Mutating a Nanobody Against Acylphosphatase

The target was acylphosphatase from a Planctomycetota bacterium.

Target sequence: MQRLTCFLSGRVQGVGMRFTVHDLARQYPVGGMVENLDDGRVRIVVEGPLEVLDAMLERLMEIAPGHIQKLDRFQSEATGEFMQFVIRR

Starting nanobody, numbered sequentially along the chain: QVKLQQSGGGLVQPGGSLRLSCAASESIANIFRMGWYRQAPGNQRELVATITRGGRINYADSVKGRFTISRDNAKNTVYLQMNNLEPGDTAVYYCNLGLRVSPNSISFYWGQGTQVTVSS

Predicted complex (target, then binder):
């Protein structure tokens, strides 16, 4: 079980991104969260099997609203802290 | 900064063919993914075709068997061959290129758009 911490940059806030990520995450066996950051980025944390996490991110790149200009992706071991996927502030 | 220049659109009759090109200002050998999207007036942008670094290709159901995505790394160019065009294929077509720029970062670039019109 792995964790991906991702940051989306570009025109990514105010476009329905958090709801898109949340709805997408329900289609995968993952836990985590999504939130808008004060610097204009969107942060996504997902935990699950690595190939599942990467499949979810690939699908997100296909359907995401707005215009993503950059994806920063950091891998670490899962903490198990997420029982579901939630939107945070 | 990578720049994308699109070309190859236009007006065609139903059953006709077009090839769209998307030329990148830098090497595309290190792609994370590349894709073609289209948007008709009043509709959301939809995926048409994608290709990844590993060569995995996906097509929207509406274009399978008619469209072919390809690339020429020597020319830093991505193509969309569109055959047997239908009026429903009328849209502005956009290329999107994701390049891995470091172990942890992928940058995405969009072309300016190319109009394709299939007149009935």
């Amino acid at each position: 079980m792995q964790r991906l911490t991702c940051f989306l940059s570009g025109r990514v806030q105010g476009v329905g991104m958090r709801f898109t990520v949340h709805d997408l995450a329900r289609q995968y066996p993952v836990g985590g969260m999504v939130e808008n950051l004060d610097d204009g980025r969107v942060r996504i944390v997902v935990e699950g099997p690595l190939e599942v996490l990467d499949a979810m991110l690939e699908r997100l790149m296909e359907i995401a609203p707005g215009h993503i200009q950059k994806l920063d992706r950091f891998q670490s071991e899962a903490t198990g802290e997420f029982m579901q996927f939630v939107i945070r502030r | 900064q990578v720049k994308l220049q699109q070309s190859g659109g236009g007006l065609v009759q139903p059953g006709g063919s077009l090839r769209l090109s998307c030329a990148a200002s830098e090497s595309i050998a290190n792609i994370f993914r590349m894709g073609w999207y289209r948007q008709a007036p009043g509709n959301q942008r939809e995926l048409v075709a994608t290709i990844t670094r590993g060569g995995r290709i996906n097509y929207a159901d509406s274009v399978k068997g008619r469209f072919t995505i390809s690339r020429d790394n020597a020319k830093n160019t991505v193509y969309l061959q569109m055959n047997n065009l239908e009026p429903g294929d009328t849209a502005v077509y956009y290329c999107n290129l994701g390049l891995r720029v470091s172990p942890n970062s992928i940058s995405f670039y969009w072309g300016q758009g190319t109009q394709v019109t299939v007149s009935s």

All structures and binding outcomes were predicted by computation, not measured.

1. The first template was the starting nanobody. With T50→L, N58→S, I106→L and S107→G, its predicted affinity went down. In CDR3, L106 kept a backbone hydrogen bond with target L71 but lost isoleucine's packing there, and G107 no longer grazed target K70. The two CDR2 mutations altered only marginal contacts. Binder R33 gained a salt bridge with target E58, and binder W110 a hydrogen bond to target I68, but these evidently did not compensate.

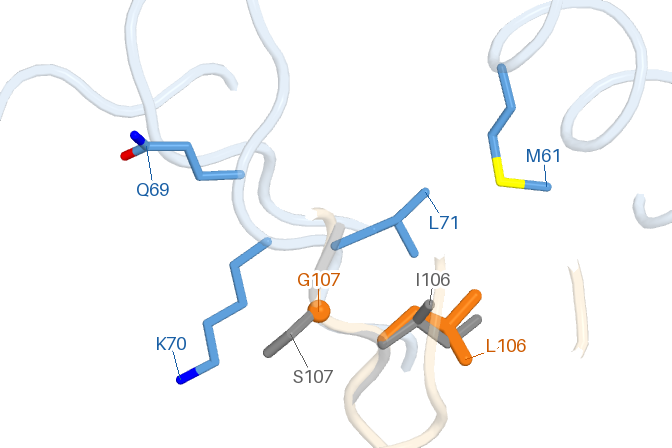
I106→L and S107→G near target Q69, K70 and L71, with old side chains gray, new ones orange and target residues blue. The close-ups each come from a single predicted structure, whose polar contacts are dashed; the text counts only contacts that most of the models share.

2. As for N104→S, S105→T, I106→V and F108→M, modelled binding suffered greatly. CDR3 kept its backbone hydrogen bonds along the target strand at Q69, L71 and R73, but S104 lacked asparagine's additional bond to the target R73 backbone. V106 stopped packing against target L71, while M108 retained phenylalanine's neighbours. Either loss may have contributed.

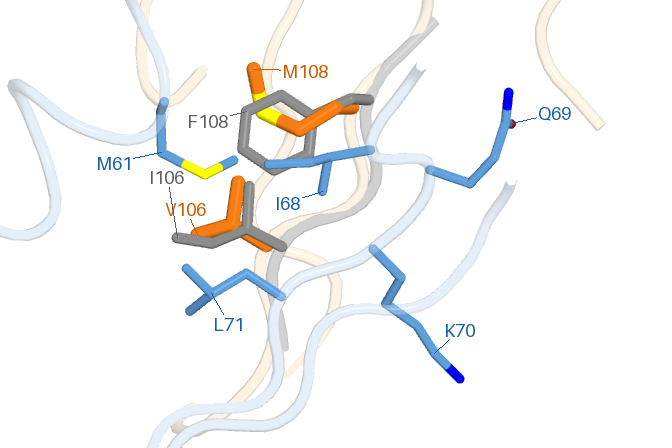
F108→M and I106→V near target M61, I68, Q69 and L71.

3. The prediction was that N58→F, N104→V, S107→Q and F108→I weakened binding. Like serine, V104 gave up the extra hydrogen bond to target R73. However, Q107 gained one to the backbone of target Q69, I108 added packing against target K70, and F58 remained peripheral, so the contacts gave no clear explanation.

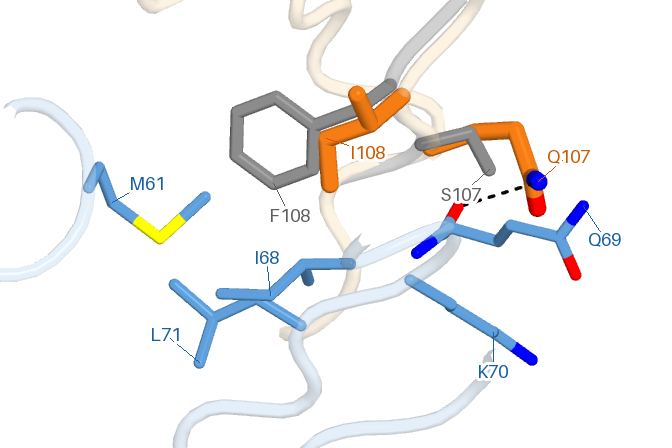
F108→I and S107→Q near target M61, I68, Q69 and K70.

4. When the binder underwent S105→D alone, its complex was expected to form far less readily. Serine had hydrogen-bonded to target D72, whereas the variant could not be placed reliably on the target. Repulsion between two neighbouring carboxylates was the likely cause.

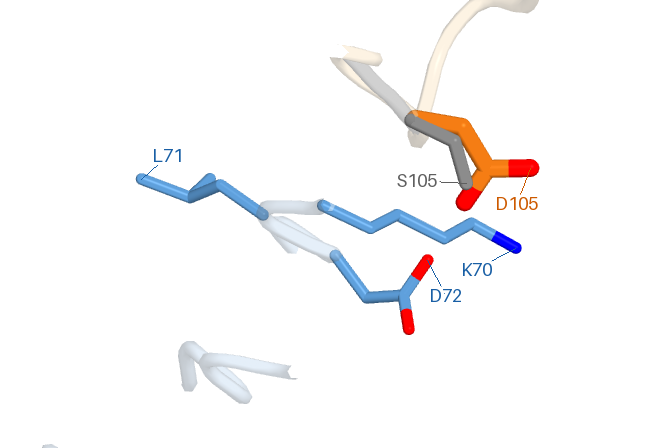
S105→D near target K70, L71 and D72.

5. Introduced together, R33→K, S105→A, I106→V and F108→K lowered the computed affinity. A105 packed against target F74 but could not replace serine's hydrogen bond to target D72. K108 lost phenylalanine's packing against target M61, I68 and Q69, a largely nonpolar patch probably ill suited to a charge. The binder also sat differently, with the backbones of V106 and K108 now paired with target R73 and L71.

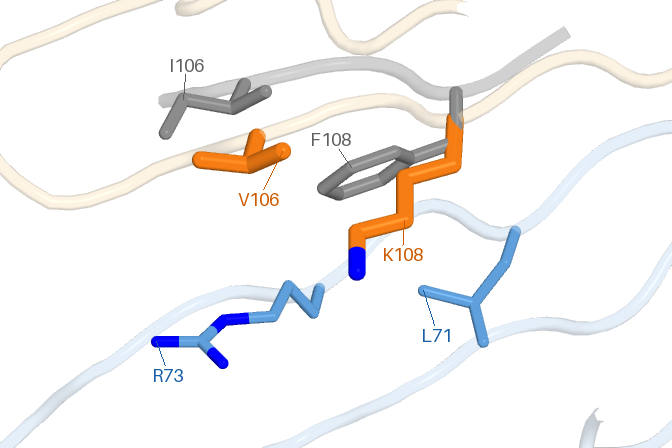
F108→K and I106→V near target L71 and R73, with the old binder laid onto the new pose.

6. The binder was modified through N104→W and I106→W, and its predicted affinity fell sharply. The original residues had lain along the target strand, against F74 and L71 respectively. No dependable model of the new complex emerged, perhaps because two bulky indole rings were hard to accommodate together.

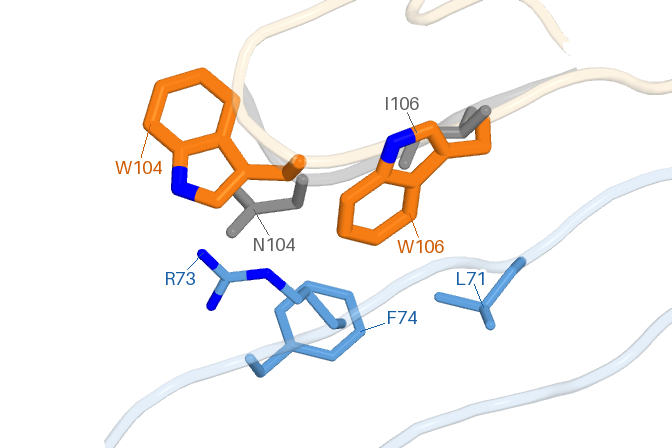
I106→W and N104→W near target L71, R73 and F74.

7. With R53→G in CDR2, predicted affinity went up. Neither arginine nor glycine made a lasting contact with the target, so direct contacts did not explain the gain. Glycine may have let the loop settle differently. This variant became the template.

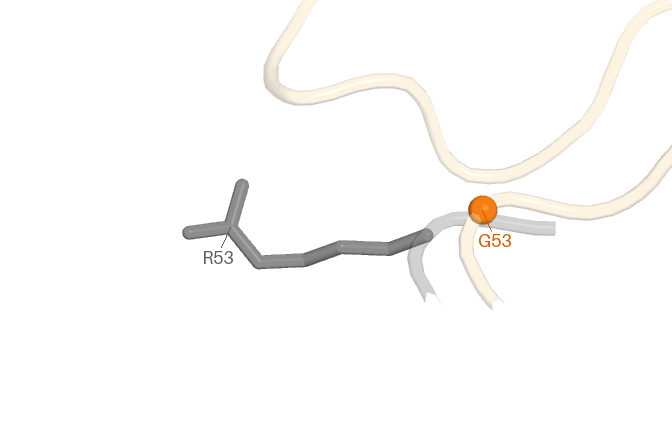
R53→G, with no target residue close enough to be drawn.

8. In the case of N58→K and S105→R, modelled binding improved. R105 replaced serine's hydrogen bond to target D72 with a salt bridge and packed against target F74, although it lay near the positive target K70. The binder shifted, pairing its N104 and I106 backbones with target Q75 and R73, two residues further along the strand. Framework Q44 and L47 gained contacts with target I63 and E62. In exchange, position 58 lost the template's hydrogen bond to target E62, binder R45 its bonds to target G66 and H67, and binder R56 its salt bridge with target E58. Given trial 4, charge pairing at 105 was a plausible cause, though it was not isolated. Both mutations entered the template.

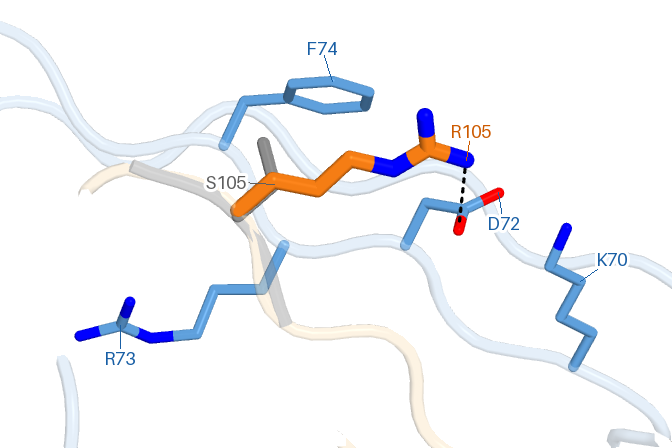
S105→R near target K70, D72 and F74, with the old binder laid onto the new pose.

9. The mutations R33→H, R105→G, I106→F and Y109→V were predicted to weaken binding severely. The variant had no reliable placement, leaving its contacts unknown. Glycine necessarily removed the salt bridge with target D72, and the side chains at 106 and 109 that had rested against target R73 and K70 were also replaced.

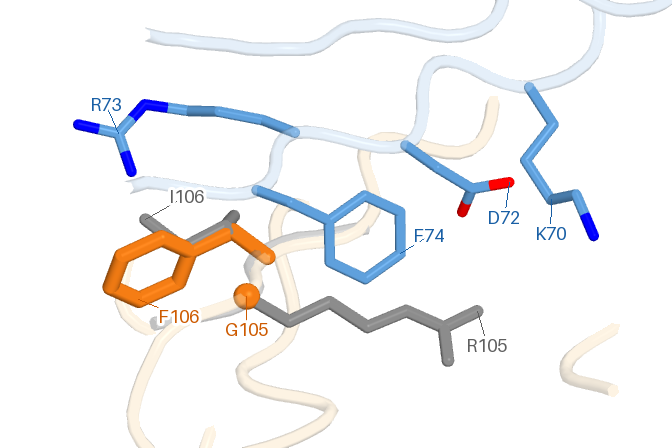
I106→F and R105→G near target K70, D72, R73 and F74.

10. Once the binder carried A29→S, F32→Y, M34→I and S107→T, the complex was expected to form more readily. T107 preserved serine's hydrogen bond to target D72 and, with its extra methyl group, packed against target K70 and D72. In CDR1, Y32 just reached target D54, while S29 and I34 made no persistent contact. Threonine offered the most visible explanation, but CDR1 may have contributed. All four mutations entered the template.

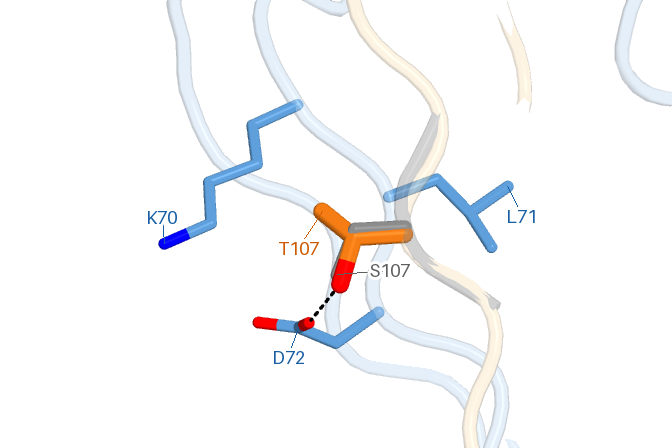
S107→T near target K70, L71 and D72.

11. Introducing R33→Y, N96→D, R105→Y and Y109→F gave a much lower computed affinity. The template's R33 and R105 had formed salt bridges with target E58 and D72, which tyrosine could not reproduce. D96 also put a negative charge at a position that had skimmed target M61. These explanations remained tentative because the complex could not be modelled with confidence.

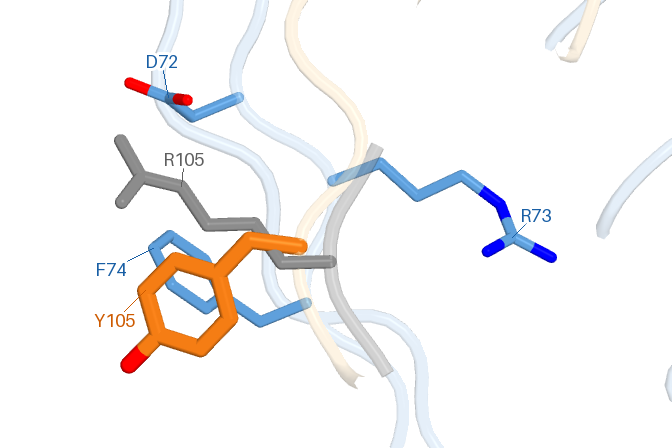
R105→Y near target D72, R73 and F74, with the variant laid onto the template's pose.

12. The binder was altered through R33→I and Y109→R, and its predicted affinity held roughly steady. I33 exchanged the salt bridge with target E58 for packing against target M61 and E62, while R109 lost tyrosine's packing against target K70. As the binder shifted, framework Y37 and R45 gained hydrogen bonds to the target backbone, and Q44 and L47 lost contacts. Gains and losses apparently balanced, and the template was kept.

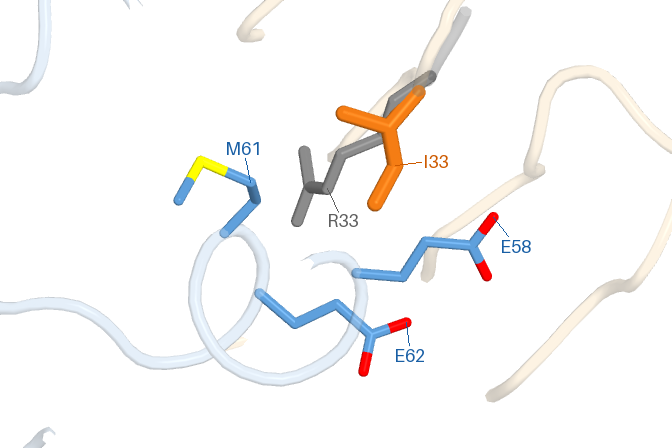
R33→I near target E58, M61 and E62, with the old binder laid onto the new pose.

13. With N104→L and R105→V, predicted affinity went down. V105 packed against target K70 but lacked arginine's contacts with target D72 and F74. The binder moved, pairing the backbone at 104 with target R73 instead of Q75, and its R33 parted from target E58. Losing two salt bridges probably outweighed the new helix contacts made by binder Y32 and Y37.

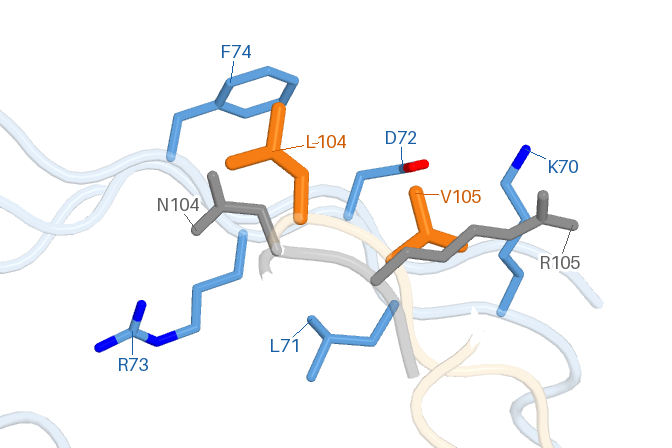
N104→L and R105→V near target K70, D72, R73 and F74, with the old binder laid onto the new pose.

14. As for I106→W and F108→Y, modelled binding suffered. Both positions kept their backbone bonds and packing partners: target R73 for 106, and target M61, L71 and R73 for 108. Binder R105 even moved clear of the like charge of target K70. The contacts therefore did not account for the decline.

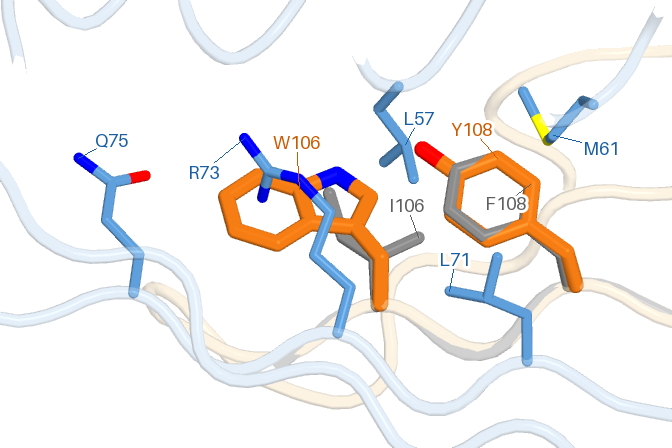
F108→Y and I106→W near target M61, L71 and R73.

15. The prediction was that N104→L, I106→D, F108→E and Y109→N greatly weakened binding. No trustworthy arrangement of the complex was found. Binder I106, F108 and Y109 had together covered parts of target M61, K70, L71 and R73. Charged or polar replacements, which are costly to remove from water, probably served this packing poorly.

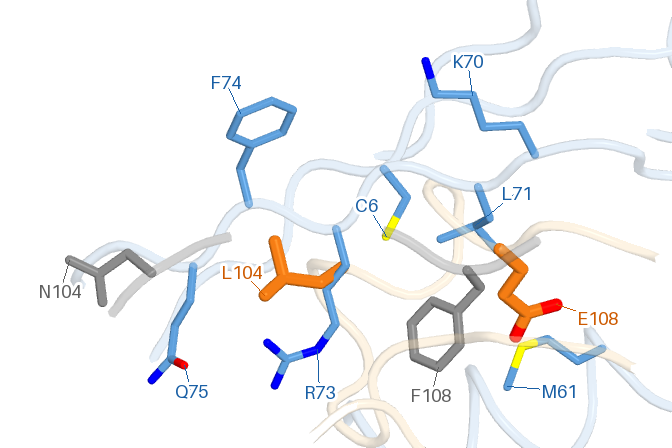
F108→E and N104→L near target M61, L71, R73 and Q75, with the variant laid onto the template's pose.

16. When the binder underwent F108→V alone, its complex was expected to form less readily. Valine retained the backbone bond and packing with target L71 but no longer reached target M61 or R73. Binder W110 also lost its packing against target K70 and L71, although binder R45 gained some against target E62. The position seemed to require size as well as hydrophobicity.

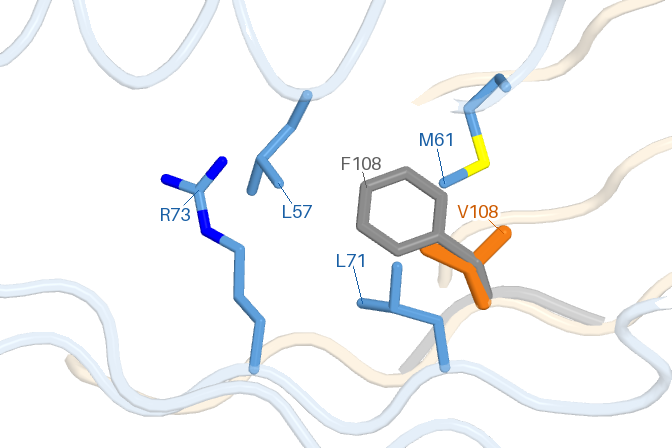
F108→V near target L57, M61, L71 and R73.

The best design was the template established in trial 10, which was predicted to bind far better than the starting nanobody. It carried A29→S, F32→Y, M34→I, R53→G, N58→K, S105→R and S107→T.

Final sequence: QVKLQQSGGGLVQPGGSLRLSCAASESISNIYRIGWYRQAPGNQRELVATITGGGRIKYADSVKGRFTISRDNAKNTVYLQMNNLEPGDTAVYYCNLGLRVSPNRITFYWGQGTQVTVSS

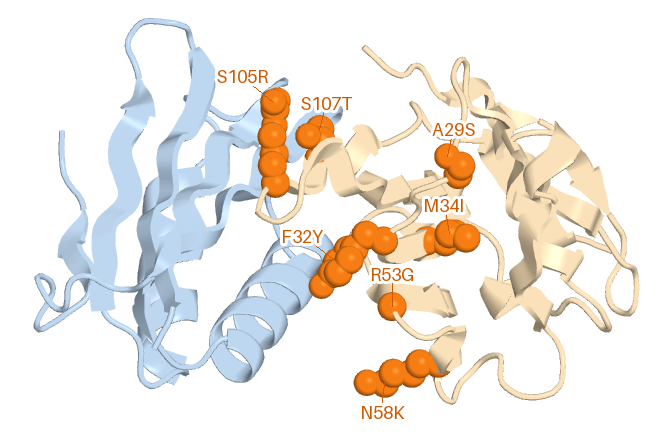
The final complex, with the target pale blue, the binder pale orange and side chains that differ from the start as orange spheres.

The predictions favored a binder that paired with the target's exposed strand, joining the backbones of N104, I106, F108 and W110 to target Q75, R73, L71 and Q69. Along this stretch they favored a positive side chain at 105 and a small hydroxyl-bearing one at 107, both facing target D72. Isoleucine at 106, phenylalanine at 108 and aromatic rings at 109 and 110 supplied packing. Against the target helix, binder R33 paired with target E58, supported by framework Y37, Q44 and L47, although a variant with isoleucine at 33 fared about as well. Glycine was preferred to arginine at 53 despite making no lasting contact.

The clearest changes to avoid, according to the predictions, were an acid at 105 and a small side chain at 108. Variants with a charge at 108, or with N104 or I106 replaced, also fared worse, but those mutations were only ever tried in combination.